Biochemist: The target is the Fe-S cluster assembly protein HesB from Actinomycetota: MLTLTDTAADIVKQIADQVPDADASGLRISTTEQGAETGLTLTAAAVPEPGDQVLDEHGARVFLDETAAAILDDKVLDAQVQPDGAVAFDVAQQS

The starting nanobody is: QVQLVETGGGLVQPGGSLRLSCTASGFDFGLFHMNWVRQAPGKGLEWLSGIGNKGGTTSYADSVKGRFTISRDNAKNTLYLQMNSLQPDDTAVYFCARNDLFANPFGLEALAYWGQGTQVTVSS

Backbone model:
Amino acid sequence: MLTLTDTAADIVKQIADQVPDADASGLRISTTEQGAETGLTLTAAAVPEPGDQVLDEHGARVFLDETAAAILDDKVLDAQVQPDGAVAFDVAQQS
Amino acid sequence: QVQLVETGGGLVQPGGSLRLSCTASGFDFGLFHMNWVRQAPGKGLEWLSGIGNKGGTTSYADSVKGRFTISRDNAKNTLYLQMNSLQPDDTAVYFCARNDLFANPFGLEALAYWGQGTQVTVSS
């Protein structure tokens, strides 16, 4: 199961709070496949899609499509704010 | 912490070849698209090549297409650039750079982390 660092959870919560109906909002991670490559896409979402894995880490909600949930299983999502204010995300192995 | 360390630069004669390596640590290398970028003396950054996270998709700037080959070994957390037919205009500092996790396509605007660079000098 994907886990978030404290920093990543704070940032996810901040971004999700900008969704107008924030009661169940989160960030959705979905996959895009082009040939042999698999890309990940992040979007703000008011609700999860059917079949999504739903995570709640310290009040930060993340919705993962089936493929993203498999790719990110046993990983840690981290994030940091860049000098220009943009957010950069990282993934590492758990433990 | 994300670390990218380039090696393999040096002095080479025109027409020669070099192979650059970039060793990655602090992140799950196989999940990220990777790139090579260079900066010639007194010039801006020039994106050279990108490779998809599984190594199945590659892209090249016209300036290096046919001469440079990007590759990666995910088991060794290493990115490579094979540079052939080098000319004096290829003289630059060469950087390994990583896309943001969610940035997709290749190019300068997609890059989140950079190495320190390795100097390549092509001179007689």

How does it sit, numbering each chain sequentially rather than by antibody convention?

Structural biologist: Every structure and effect on binding here is a computational judgment from a modelled interface, not a measurement. In CDR3, L101 and F102 lie against a hydrophobic patch around target L40 and F89, while R98 forms a salt bridge with target D90. CDR2 hydrogen-bonds to target E37 and T38. CDR1 covers target V91, and its D28 pairs with target K75.

Biochemist: Does D100→N + F102→N bring about stronger binding than the starting design's?

Structural biologist: No, predicted binding weakens. D100 hydrogen-bonds to the backbone of target F89, and F102 contacts target I29, L40, T41, L42 and F89. The variant cannot be placed reliably. A small polar amide probably suits that patch poorly, but either substitution could be responsible.

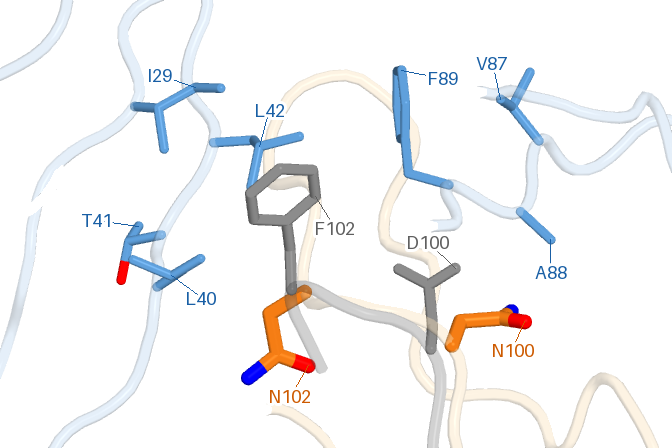
D100→N + F102→N, with old side chains gray, new ones orange, and target residues including L40, L42 and F89 blue. Each close-up shows one of several predicted models, with close polar atoms joined by dashes; a bond that most other predictions lack is treated as absent in the text.

Biochemist: Assuming D100→N alone were built, would it beat the incumbent, our best design so far?

Structural biologist: Probably not; it is predicted to fall short. Asparagine keeps aspartate's size without its charge, but with no dependable pose, the fate of the bond to target F89 is unknown.

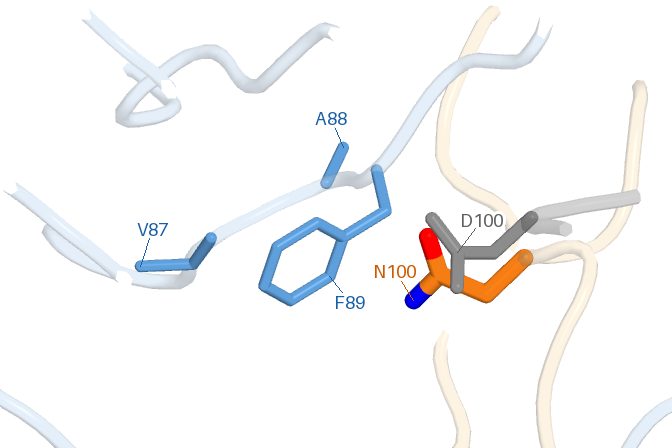
D100→N beside target V87, A88 and F89.

Biochemist: Is the nanobody a worse binder after G55→H?

Structural biologist: Yes, it is expected to bind worse. G55 makes a backbone hydrogen bond to target E37, whereas histidine's placement is uncertain. This turn may need glycine's small size or backbone freedom.

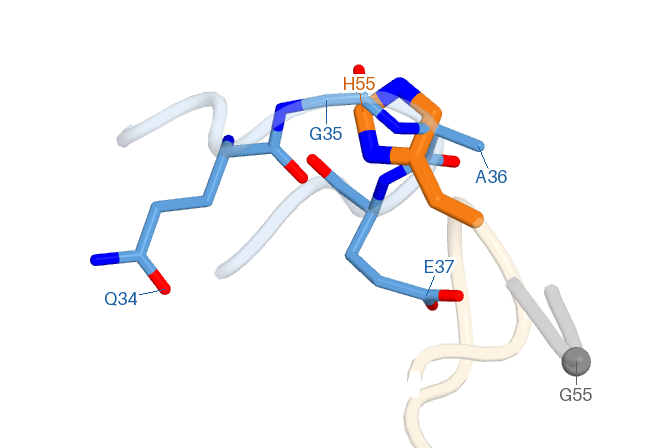
G55→H laid onto the earlier design's pose, near target Q34, A36 and E37.

Biochemist: Is binding preserved with L101→D?

Structural biologist: No, it's predicted to be reduced. Leucine rests against target L40, F89 and V91. No convincing pose emerges for aspartate, plausibly because burying a charge among those hydrophobic groups is costly.

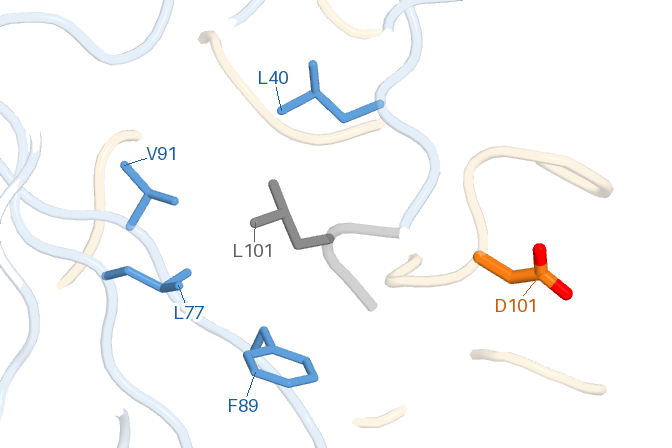
L101→D laid onto the earlier design's pose, among target L40, F89 and V91.

Biochemist: Tell me whether binding rises after K54→R + L101→P.

Structural biologist: No, modelled binding falls, and the new contacts are unresolved. K54 hydrogen-bonds to target E37 and T38. Arginine keeps its charge, while proline replaces leucine's hydrophobic reach with a backbone constraint. I suspect the proline, though this design doesn't separate them.

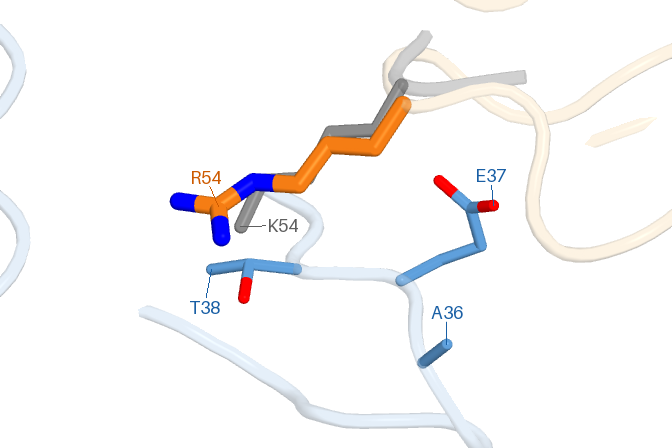
K54→R beside target A36, E37 and T38.

Biochemist: Does F102→T + N104→R strengthen binding?

Structural biologist: No, computed binding weakens, with no trustworthy pose. N104 only grazes target G39, whereas F102 spans the hydrophobic patch. Threonine may cover too little of it, or arginine may be hard to accommodate.

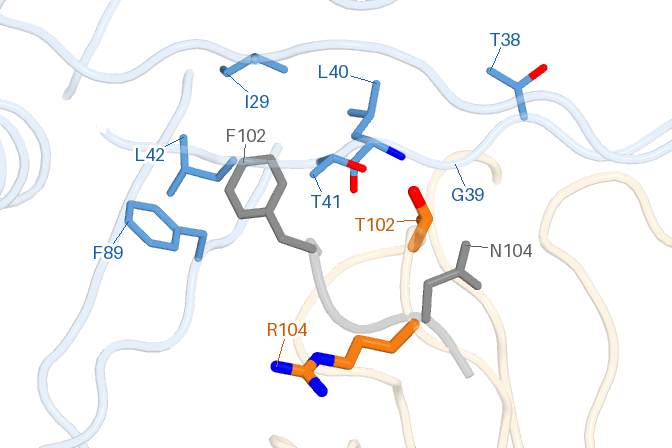
F102→T + N104→R laid onto the earlier design's pose, near target G39, L40, L42 and F89.

Biochemist: If D100→N + P105→Y were built, would it beat the incumbent?

Structural biologist: Most likely, yes, by a large predicted margin, and both substitutions carry forward. N100 hydrogen-bonds to the target backbone at V87, where D100 bonds at F89. Neither proline nor tyrosine at 105 touches the target consistently. Since D100→N alone loses ground, tyrosine evidently matters, perhaps by reshaping CDR3, but the contacts don't show how.

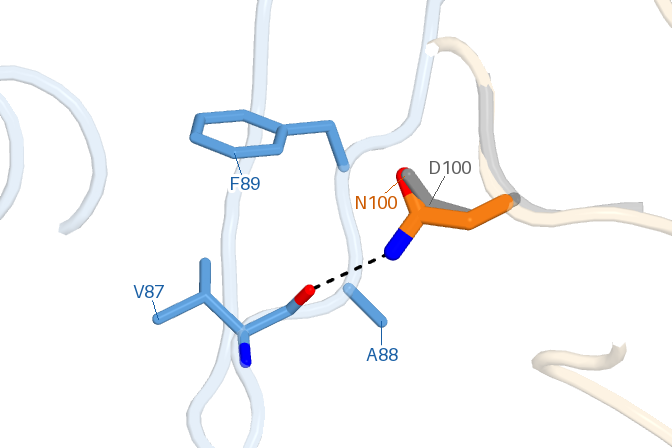
D100→N near target V87, A88 and F89.

Biochemist: Does K54→L + G56→P make a worse binder than this new incumbent?

Structural biologist: Yes, it is predicted to bind worse. L54 keeps the backbone bond to target E37 and packs against it, but lacks lysine's bond to target T38. P56 touches target A36 and gives up glycine's backbone bond to E37, consistent with proline having no amide hydrogen. Either loss could matter.

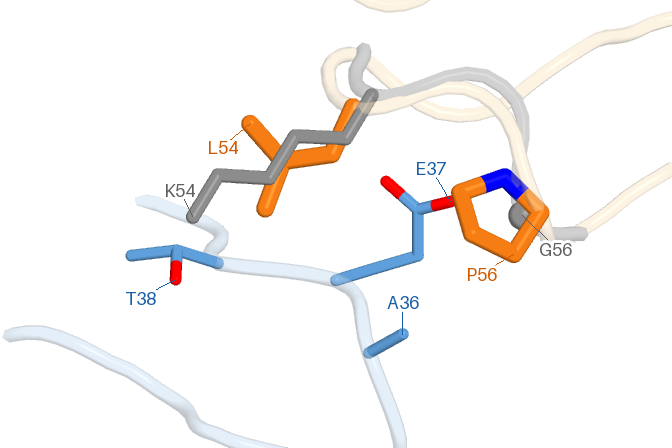
K54→L + G56→P beside target A36, E37 and T38.

Biochemist: Is binding preserved with D28→E?

Structural biologist: Preserved and improved in the prediction, so E28 stays. The backbone bond with target V91 persists, while the salt bridge to target K75 gives way to packing against K75, V91 and A92. The extra methylene probably lets the side chain lie along more of this surface.

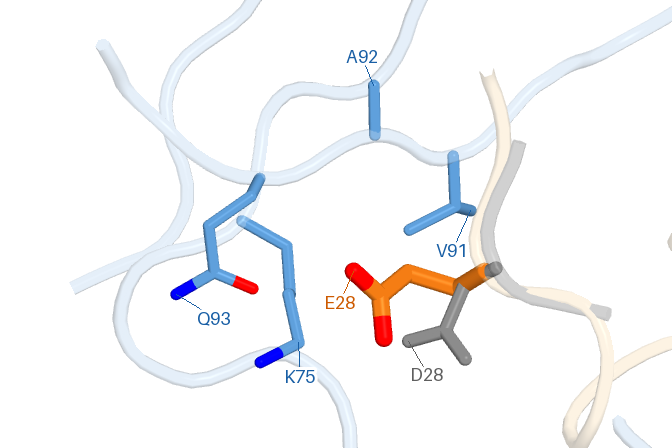
D28→E beside target K75, V91 and A92.

Biochemist: Does binding rise after L101→G?

Structural biologist: No, predicted binding falls steeply, and the nanobody has no clear placement. Glycine offers no side chain to target L40, F89 and V91, and may also loosen the loop.

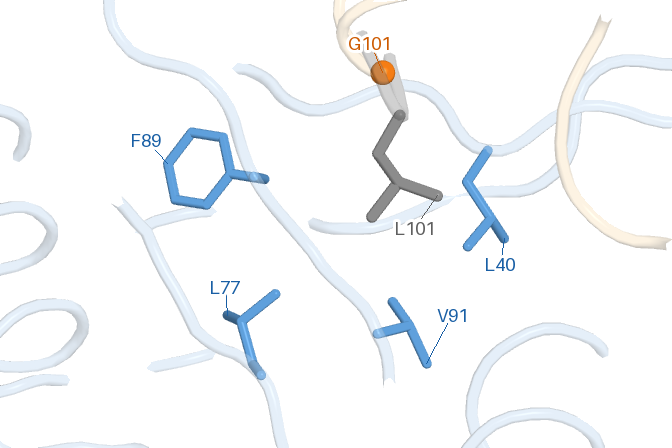
L101→G among target L40, L77, F89 and V91.

Biochemist: Does E28→D + N100→S give stronger binding than the incumbent's?

Structural biologist: No, modelled binding weakens greatly. D28 regains the salt bridge with target K75 but loses glutamate's packing and the backbone bond with target V91. In the incumbent, N100 bonds to the target backbone at both V87 and F89; serine, perhaps too short, makes no lasting contact. The damage could come from either site.

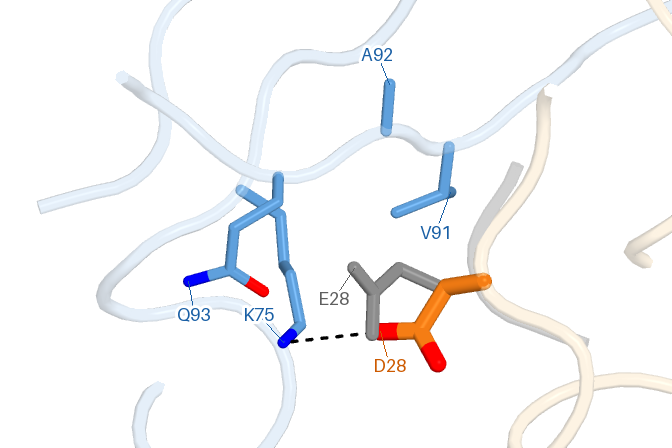
E28→D beside target K75, V91 and A92.

Biochemist: Assuming L101→Y were built, would it beat the incumbent?

Structural biologist: Probably not; it is predicted to fall far short. Tyrosine still touches target L40 and V91 and adds a backbone bond to target D90, but loses target F89. Binder E28 and L31 also lose hold of V91. New contacts from E28 to target K75 and F102 to target L77 don't compensate. The bulkier ring seems to shift the interface.

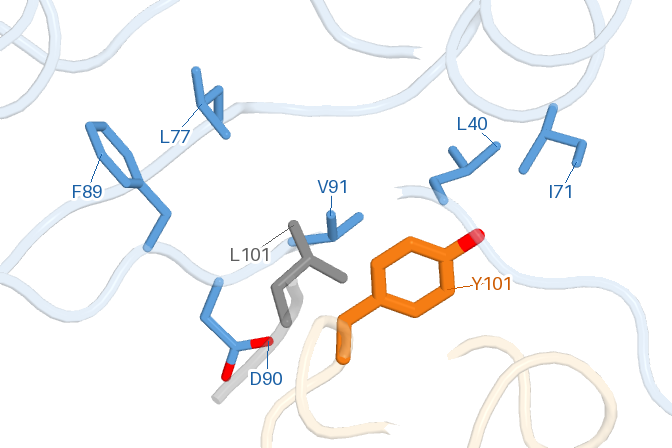
L101→Y among target L40, F89, D90 and V91.

Biochemist: Is it a worse binder after F102→I?

Structural biologist: Yes, far worse by prediction, with no reliable pose. Isoleucine is hydrophobic too, so the patch around target I29, L42 and F89 probably needs phenylalanine's broad, flat shape as well as its greasiness.

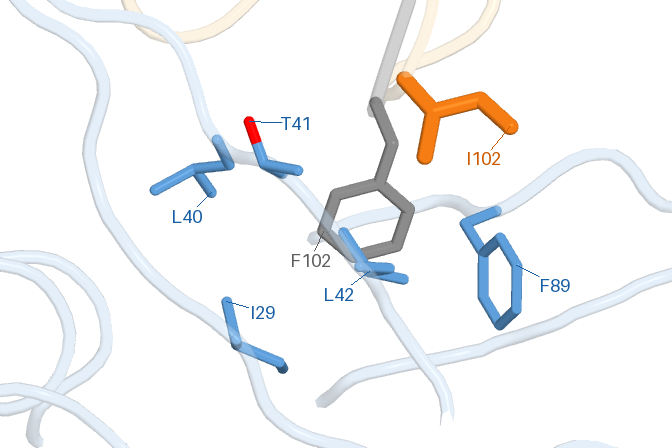
F102→I among target I29, L40, L42 and F89.

Biochemist: Is binding preserved with K54→R + T57→S?

Structural biologist: Yes, essentially preserved in the model, and the incumbent stays. Both positions keep their backbone bonds to target E37 but stop packing against it, and R54 lacks the bond to target T38. The backbone bonds may be what counts most here.

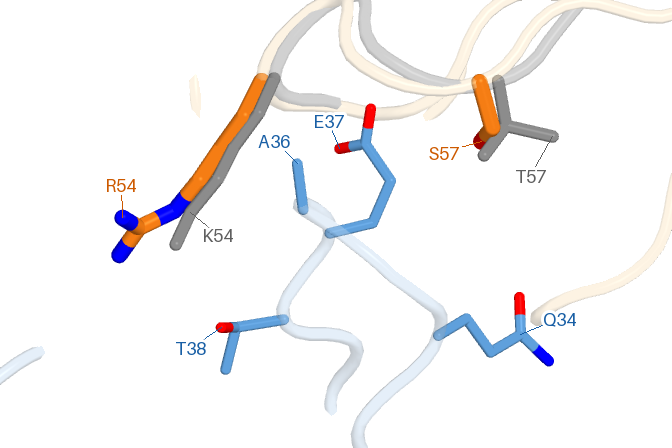
K54→R + T57→S beside target Q34, E37 and T38.

Biochemist: Tell me whether binding rises after K54→R + N99→Q.

Structural biologist: No, computed binding falls sharply. R54 retains lysine's contacts, and neither residue at 99 steadily touches the target. Yet two bonds to the target backbone vanish, from binder N53 to T38 and binder N100 to V87. With arginine tolerated in the previous design, I suspect glutamine disturbs the loops indirectly, though it isn't tested alone.

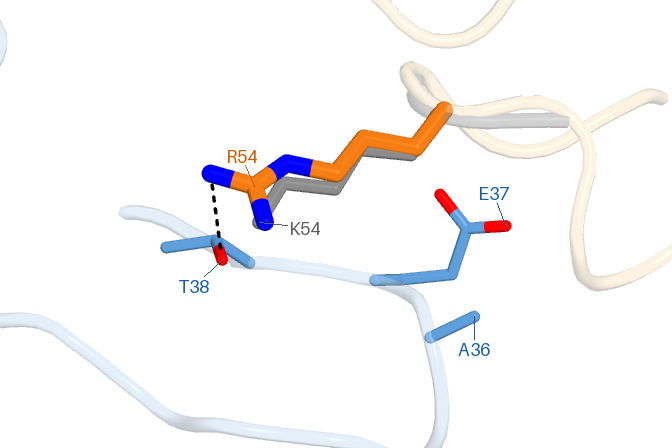
K54→R near target A36, E37 and T38.

Biochemist: Does H33→Y + G56→K bring about stronger binding?

Structural biologist: Yes, stronger binding is predicted, and both are kept. K56 retains glycine's backbone bond to target E37 and adds packing against target A36 and E37, where its positive charge may suit the acid. Y33 brushes target Q34 and E37, while histidine has no stable contact. Elsewhere, E28 gains a salt bridge with target K75, and L101 leaves target L40. Neither substitution can take sole credit.

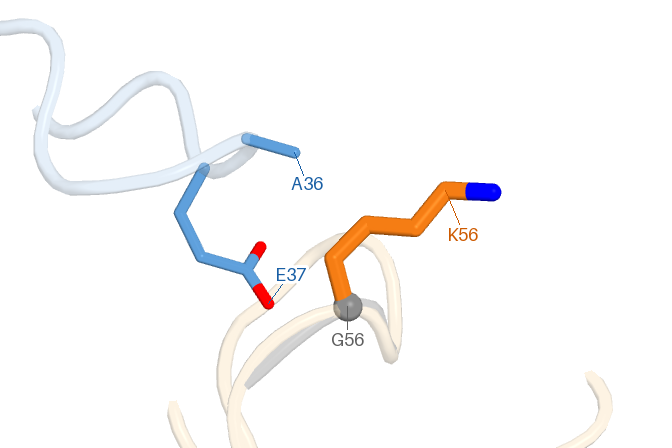
G56→K beside target A36 and E37.

Biochemist: If K54→F were built, would it beat that incumbent?

Structural biologist: Probably not; it is expected to fall short. Phenylalanine keeps the backbone bond and packing with target E37, but trades the hydrogen bond to target T38 for packing. A nonpolar ring seems less suited to this polar stretch.

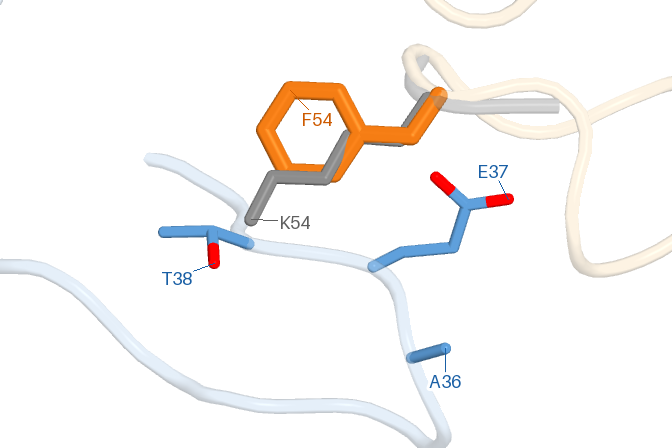
K54→F beside target A36, E37 and T38.

Biochemist: Which design is best overall?

Structural biologist: The one with D28→E + H33→Y + G56→K + D100→N + P105→Y, whose interface is confidently modelled and whose predicted binding is far better than at the start. Its sequence is: QVQLVETGGGLVQPGGSLRLSCTASGFEFGLFYMNWVRQAPGKGLEWLSGIGNKGKTTSYADSVKGRFTISRDNAKNTLYLQMNSLQPDDTAVYFCARNNLFANYFGLEALAYWGQGTQVTVSS

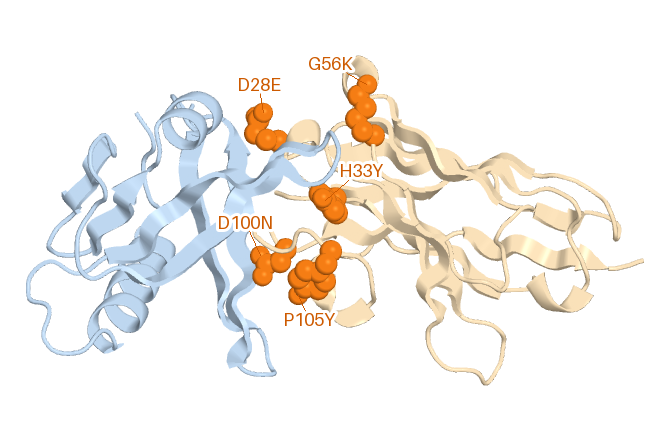
The final complex, with the target pale blue, the binder pale orange, and side chains that differ from the start as orange spheres.

Biochemist: What does this target want from a binder?

Structural biologist: The predictions favor a closely fitted hydrophobic center: binder L101 against target F89 and V91, and binder F102 across target I29, L40, L42 and F89. Around it, they favor R98 pairing with target D90, E28 lying along target K75, V91 and A92, and N100 bonding to the target backbone, when accompanied by Y105. In CDR2, they favor backbone hydrogen bonds to target E37, with a positive residue at 54, glycine at 55, and K56 together with CDR1's Y33.

They disfavor shrinking, enlarging or charging binder position 101, removing the ring at 102, and hydrophobic residues at 54. Designs containing P56, Q99 or S100 also fare worse, although each comes paired with another substitution.